# Mutating a nanobody against an AbrB family regulator

The target, from a *Priestia* AbrB family transcriptional regulator: MKSKGIIRRVDELGRVALPIEIRRIFNVKEKAPVKIHINENEDRIILKKNRHLLECMITGEISLQNRLYSGGIVLSTRGAEILFHALKNN

The starting nanobody, numbered sequentially rather than by antibody convention: EVQLVESGGGLVQPGGSLTLSCAASGFTSSIKFSAWYRQAPGKKRELVAFILSNGITYYMDSVKGRFTISRDNAKNSVYLQMNSLRAEDTAVYYCAAYVPYAFRNSWGQGTLVTVSS

Structure prediction before any mutation:
Amino acid sequence: MKSKGIIRRVDELGRVALPIEIRRIFNVKEKAPVKIHINENEDRIILKKNRHLLECMITGEISLQNRLYSGGIVLSTRGAEILFHALKNN
Amino acid sequence: EVQLVESGGGLVQPGGSLTLSCAASGFTSSIKFSAWYRQAPGKKRELVAFILSNGITYYMDSVKGRFTISRDNAKNSVYLQMNSLRAEDTAVYYCAAYVPYAFRNSWGQGTLVTVSS
């Protein structure tokens, strides 16, 4: 049978379950991180296994030690220090 | 989804001035951070200056007082005014912009600035 897609409903907390067959195909385990992309032109929401290294917004460093902060901003330790200094002195 | 094009690079004598421009296209209304970086031959790319969407600016110490970053929202453009240029300012200059949750900067192709007698 060709897949016509799997229908799931978003619940009151904004969650949607990934079907177990999809999780098995991609070897996505409990608590595994997934990246959500939006393609607005094609009305798509895309879920990828999170296998990328994050780039610091300030320094451009790419490292596993970079952190995602509230508001969708990624910073290295050095990038966070630079930004803090800029905000503190203004 | 955001494209950046730098312009304004060239050859200039020490003490001279140049203005670099960075034109943004695409989903520009969500840009929260714009910056200039530079990379001299054999060196890592380094931050030069940035401007946040709220207008806060930052300059590295070596360019502070000589360079000015500015933004024209109507033209979706960011500028770097470079005055009192020195030989050590010679580099390829890159414009970058960040949209929250992109997890990476959008980068321009670079524009060469050469400061030489």

The site comprised a target loop around Glu55, Met57 and Ile58, a strand region around Gly72 and Ile73, and a helical face bearing Ile82, Ala86 and Leu87. The binder's CDR1 and framework met the loop, CDR2 covered the helix, and CDR3 spanned loop and strands. All structures and binding outcomes here were computed, not measured. Each candidate was made from, and compared with, the best design so far, called the reference.

## T57I + F103L

T57I + F103L was expected to improve binding and became the reference. Leu103 kept the phenylalanine's packing against target Leu54 and Leu68 and its backbone hydrogen bond with Glu55, so a ring seemed unnecessary there. Binder Ile57 only grazed target Asn90. Neither mutation could be credited alone.

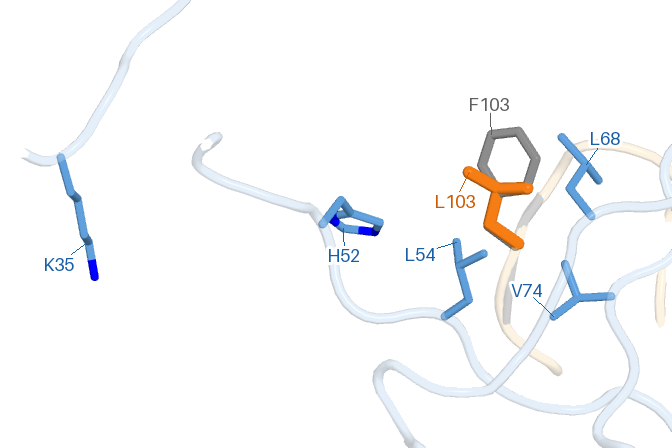
F103L beside target Leu54 and Leu68, with the old side chain gray, the new one orange and target residues blue. Throughout, dashed lines are the polar contacts of just the one model drawn; a bond that most other predictions lack is treated as absent in the text.

## F33L + Y98R + Y101D

The binder with F33L + Y98R + Y101D was predicted to underperform the reference. Leu33 no longer reached target Ile58, Arg98 bonded to the backbone of target Glu55 instead of Gly72, and Asp101 scarcely met that glycine. A looser hold around Gly72 probably contributed.

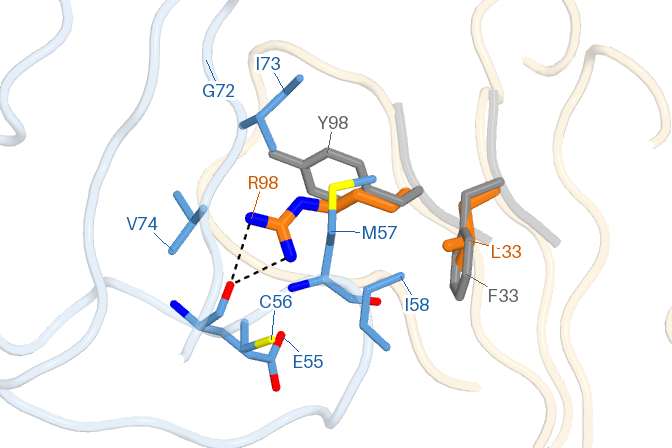
Y98R and F33L near target Glu55, Met57, Ile58 and Gly72.

## Y98H + P100R + Y101G

The modelled affinity of Y98H + P100R + Y101G came out far behind the reference. All three original residues had touched target Gly72, but the variant could not be placed reliably, leaving its contacts unknown.

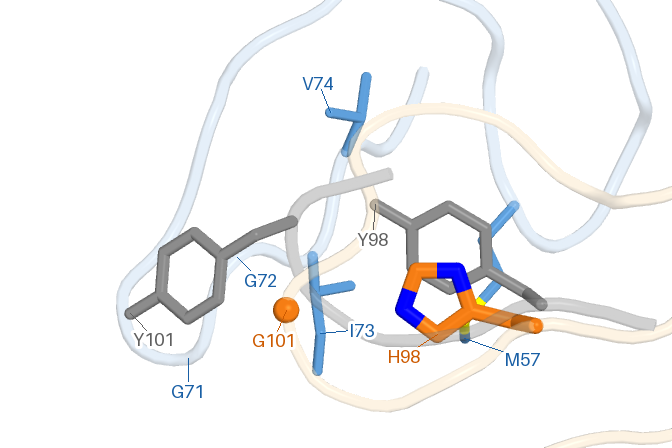
Y98H and Y101G near target Met57, Gly71 and Gly72.

## F33K

Against the reference, F33K won on predicted affinity by a wide margin and was carried forward. Phe33 had rested against target Met57 and Ile58. Lysine gave up Ile58 but lay along Met57 and hydrogen-bonded to its backbone, which plausibly suited a long aliphatic chain tipped with a donor. Binder Tyr98 also gained a bond to the backbone of target Val74, while binder Asn105 switched from the target backbone at Met57 to Cys56.

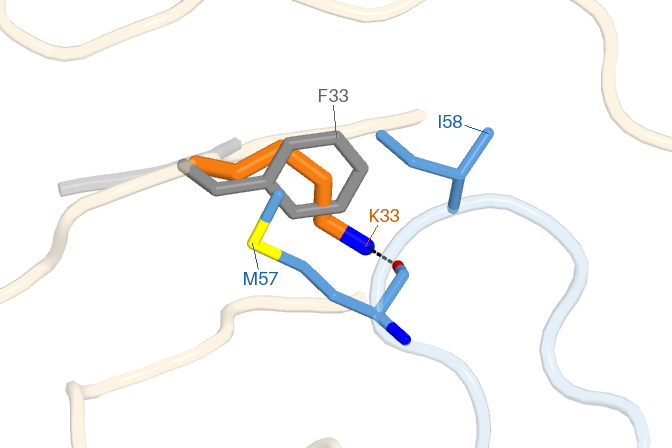
F33K beside target Met57 and Ile58.

## K33L + I56V + Y101G

Predicted affinity for K33L + I56V + Y101G went down sharply, and no dependable pose emerged. Leucine could not supply the lysine's hydrogen bond to target Met57, and glycine removed the ring beside target Gly71 and Gly72. Either loss might have mattered.

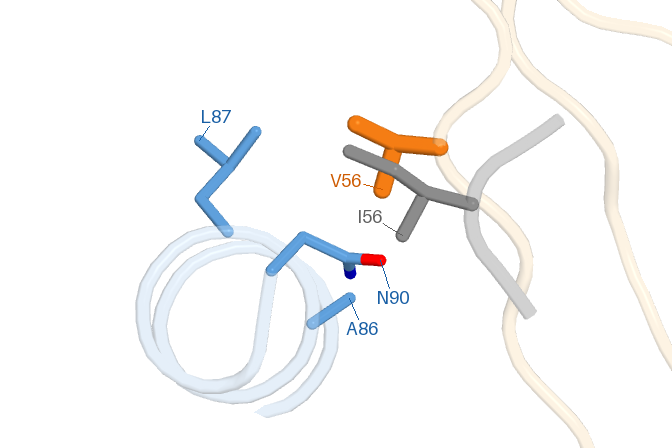
I56V beside target Ala86, Leu87 and Asn90.

## K33V + L103W

Modelled binding after K33V + L103W deteriorated greatly. Val33 touched target Met57 without bonding to it, and the bulkier Trp103 kept target Leu54 but lost Leu68. The bonds from binder Tyr37 to target Met57 and binder Tyr98 to target Val74 also disappeared, suggesting a wider disturbance that extra packing on the helix did not repay.

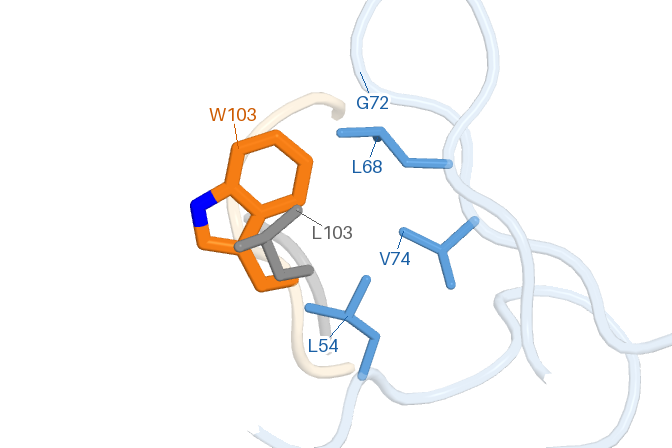
L103W near target Leu54, Leu68 and Val74.

## Y101N + N105I

Y101N + N105I was expected to weaken binding severely. Asn101 lost steady contact with target Gly71 and Gly72. Ile105 kept its main-chain bond to target Glu55 and added packing against Met57, but its hydrocarbon side chain could not reproduce the asparagine's bonds to Glu55 and Cys56.

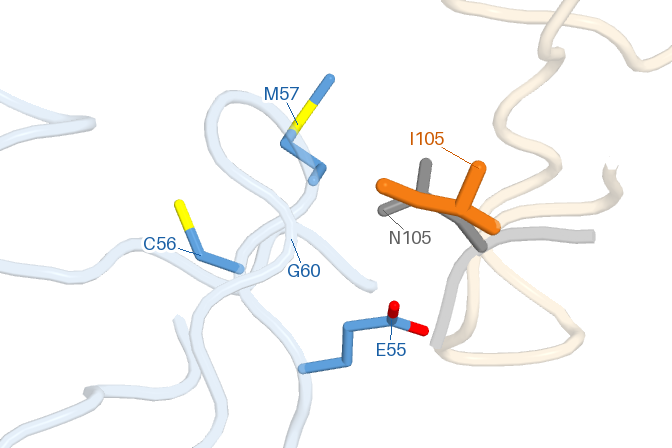
N105I beside target Glu55, Cys56 and Met57.

## Y98F

The binder with Y98F underperformed the reference in the predictions. Phe98 nestled against target Met57, Ile73 and Val74, but the hydrogen bonds to the Gly72 and Val74 backbone were gone. Since only the hydroxyl had been removed, those bonds were the likely source of tyrosine's advantage.

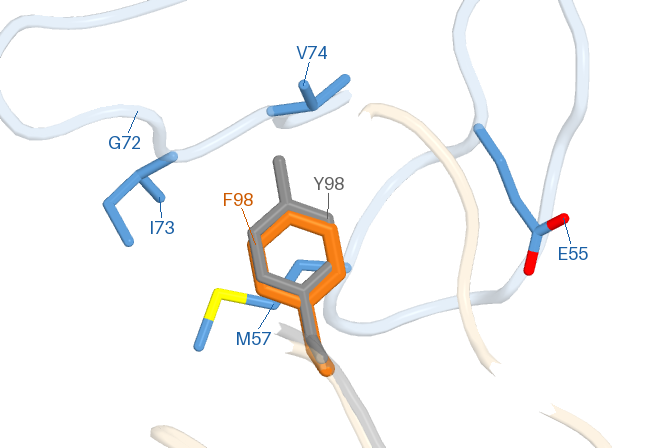
Y98F among target Met57, Gly72, Ile73 and Val74.

## F50L + Y98D + N105Y

The computed affinity of F50L + Y98D + N105Y came out far behind the reference, with no trustworthy model of the complex. The mutations removed rings from against target Ile58 and Met57 and put a bulky one where a small amide had bonded to target Glu55. Their separate costs were unresolved.

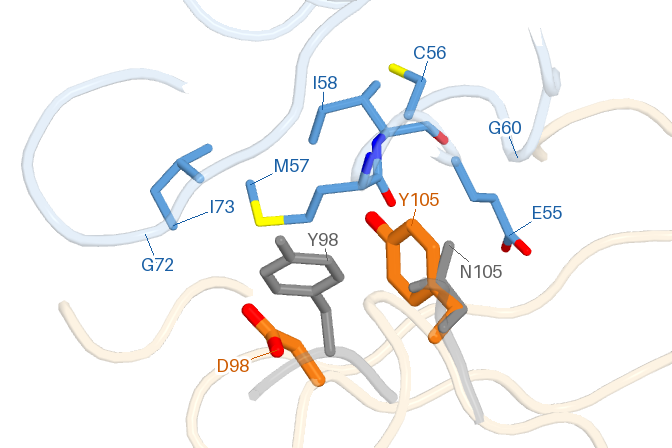
N105Y and Y98D laid onto the reference pose, near target Glu55, Met57 and Gly72.

## Y58F + R104P

Against the reference, Y58F + R104P lost heavily on predicted affinity. Binder Tyr58 had leaned on target Ile82 and Ala86, and Arg104 on target Glu55. Proline may have distorted CDR3 between two residues whose backbones bonded to Glu55, but the pose was too uncertain to tell.

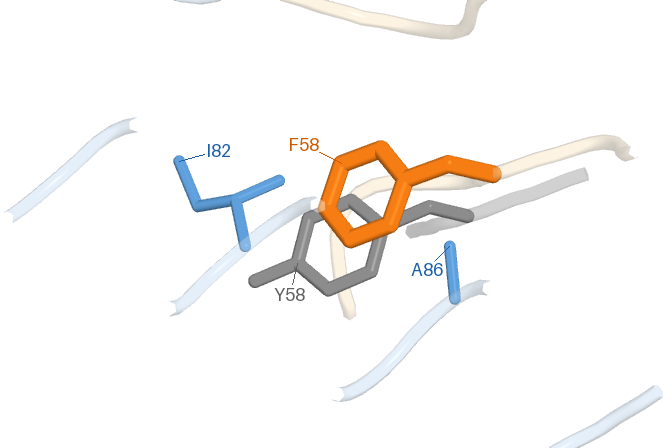
Y58F beside target Ile82 and Ala86.

## K32I + I56V + Y58H

Predicted affinity for K32I + I56V + Y58H went up, making it the reference. Where Lys32 had only brushed target Met57 and Ile73, Ile32 settled against both. Val56 kept the isoleucine's contacts, and His58 held target Ala86 while ceding Ile82 to binder Phe50. Binder Leu103 also reached target Val74. The hydrophobic match at position 32 was a plausible cause, though it was not isolated.

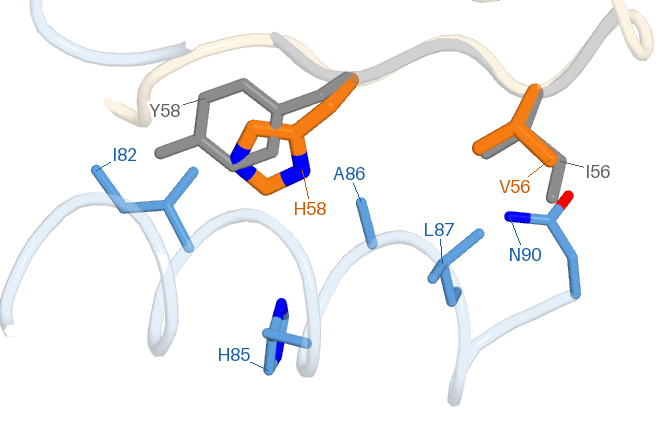
I56V and Y58H near target Ile82, Ala86, Leu87 and Asn90.

## K33F

Computed binding after K33F deteriorated. The restored ring regained target Ile58 but forfeited the bond to the Met57 backbone, and binder Tyr98 lost its bond to target Val74. This mirrored F33K and again suggested that hydrogen bonding here outweighed broader packing.

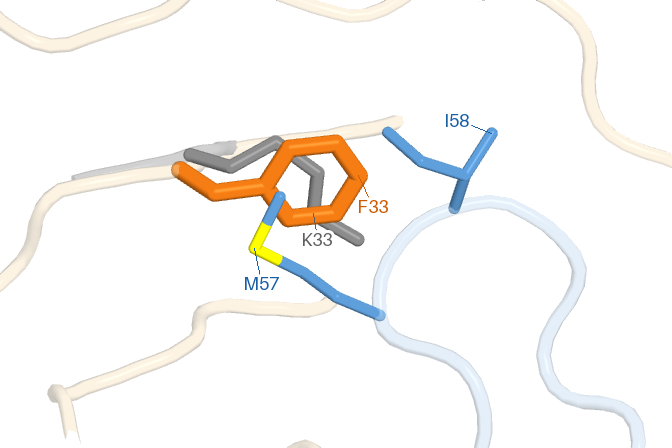
K33F beside target Met57 and Ile58.

## F50E

F50E was expected to weaken binding drastically and yielded no reliable pose. Phe50 had covered target Ile58, Ile82 and Ala86. A carboxylate on that nonpolar patch would probably have to shed water without finding a polar partner.

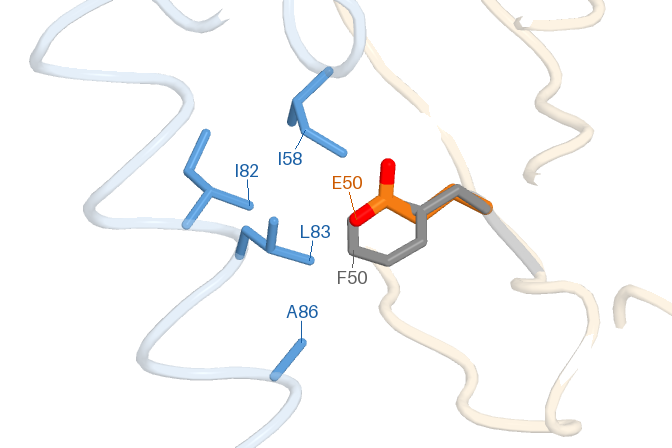
F50E laid onto the reference pose, near target Ile58, Ile82 and Ala86.

## Y98R

The binder with Y98R was predicted to fall far short of the reference. Arg98 again bonded to the backbone of target Glu55, abandoning Gly72, Ile73 and Val74. Binder Ile32 and Leu103 also lost their strand contacts. Apparently, where the donor reached mattered more than simply having one.

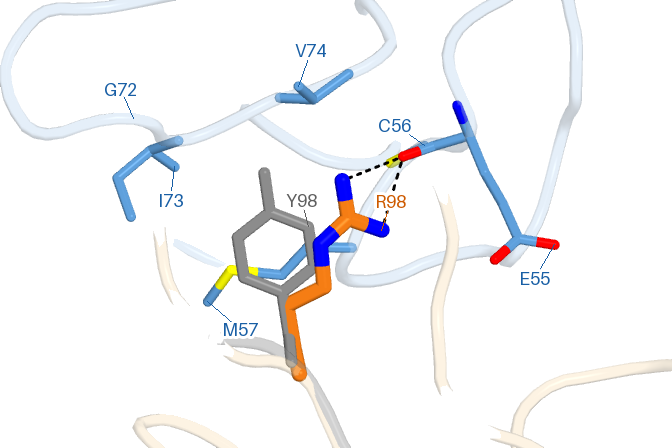
Y98R near target Glu55, Met57, Gly72 and Val74.

## K33L + H58Y + Y98H

The modelled affinity of K33L + H58Y + Y98H came out far behind the reference. Tyr58 recovered target Ile82, but Leu33 lacked the bond to target Met57, and the shorter His98 bonded to target Gly72 without reaching Ile73 or Val74. The losses at 33 and 98 probably dominated.

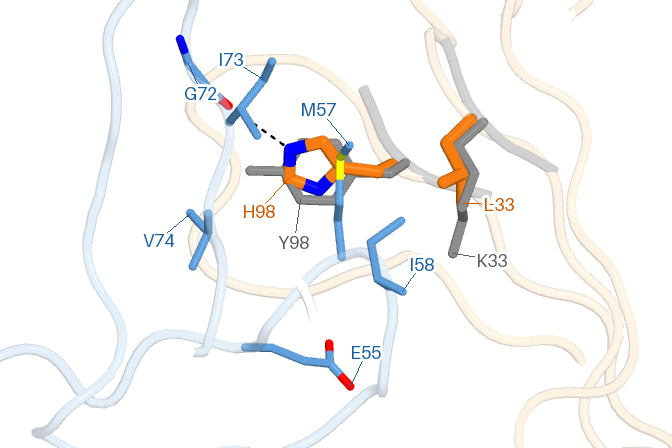
Y98H and K33L near target Met57, Gly72 and Val74.

## N54Q + V56H + P100H

Against the reference, N54Q + V56H + P100H lost badly on predicted affinity. Gln54 remained peripheral, and His56 added a bond to the backbone of target Ala86. His100 pressed against target Gly72, while binder Tyr101 lost its backbone bond there and its packing on target Gly71. Replacing the rigid proline may have unseated its neighbour.

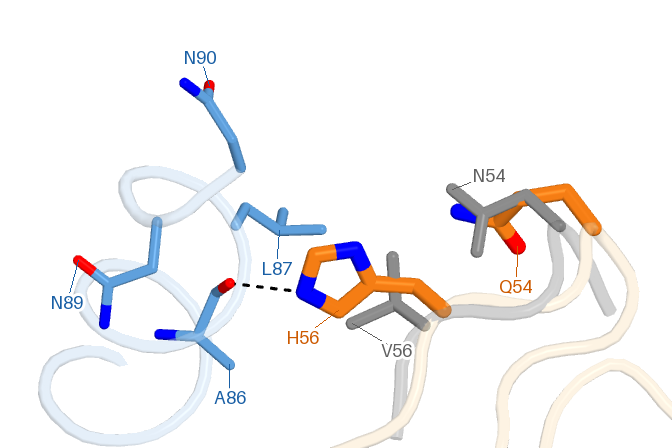
V56H and N54Q near target Ala86, Leu87 and Asn90.

## I32V + Y98R + P100A

Modelled binding after I32V + Y98R + P100A deteriorated greatly. Val32 only skimmed target Met57, Ala100 made no lasting contact, and Arg98 turned once more to target Glu55. Binder Tyr101 also lost its bond with target Gly72. Y98R alone had caused a large drop, so the cost of the other mutations was unclear.

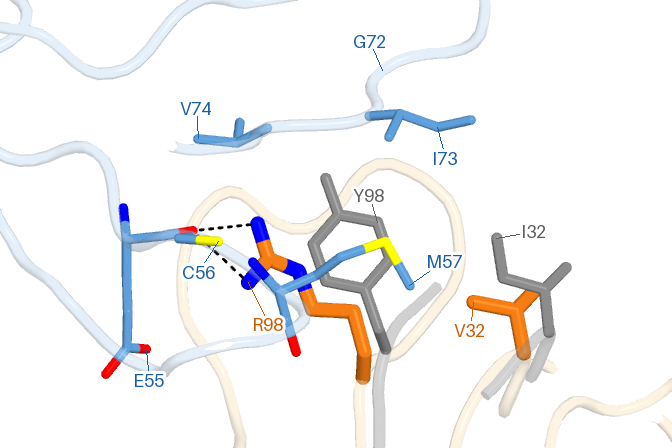
Y98R and I32V near target Glu55, Met57 and Ile73.

## The final design

The best design carried K32I + F33K + I56V + T57I + Y58H + F103L. It was predicted to bind far better than the start, with a confidently modelled interface.

Its sequence: EVQLVESGGGLVQPGGSLTLSCAASGFTSSIIKSAWYRQAPGKKRELVAFILSNGVIHYMDSVKGRFTISRDNAKNSVYLQMNSLRAEDTAVYYCAAYVPYALRNSWGQGTLVTVSS

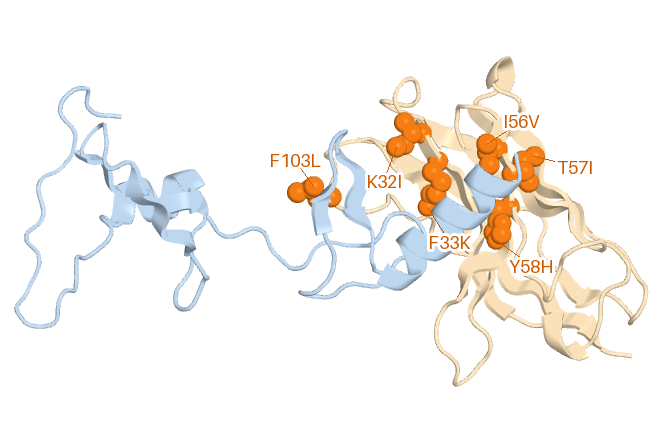
The final complex, with the target pale blue, the binder pale orange and side chains differing from the start as orange spheres.

## What this target wants from a binder

The predictions favored side chains that packed against the target while hydrogen-bonding to its backbone. The clearest were binder Lys33 at target Met57 and binder Tyr98 at target Gly72 and Val74. Binder Tyr37, Asn105 and Trp107 added bonds along the target loop from Glu55 to Ile58.

On nonpolar patches, they favored Phe50 and, on the evidence of combined mutations only, aliphatic residues such as Ile32 and Leu103. The smaller Val56 and His58 were accommodated against the target helix.

They disfavored purely hydrophobic residues at binder position 33, a carboxylate at 50 and every replacement tried for Tyr98. Changing Pro100, Tyr101, Arg104 or Asn105, or placing tryptophan at 103, also accompanied weaker predicted binding, though always alongside other mutations. The safest reading was to preserve the CDR3 shape that paired its backbone with target Glu55 and Gly72.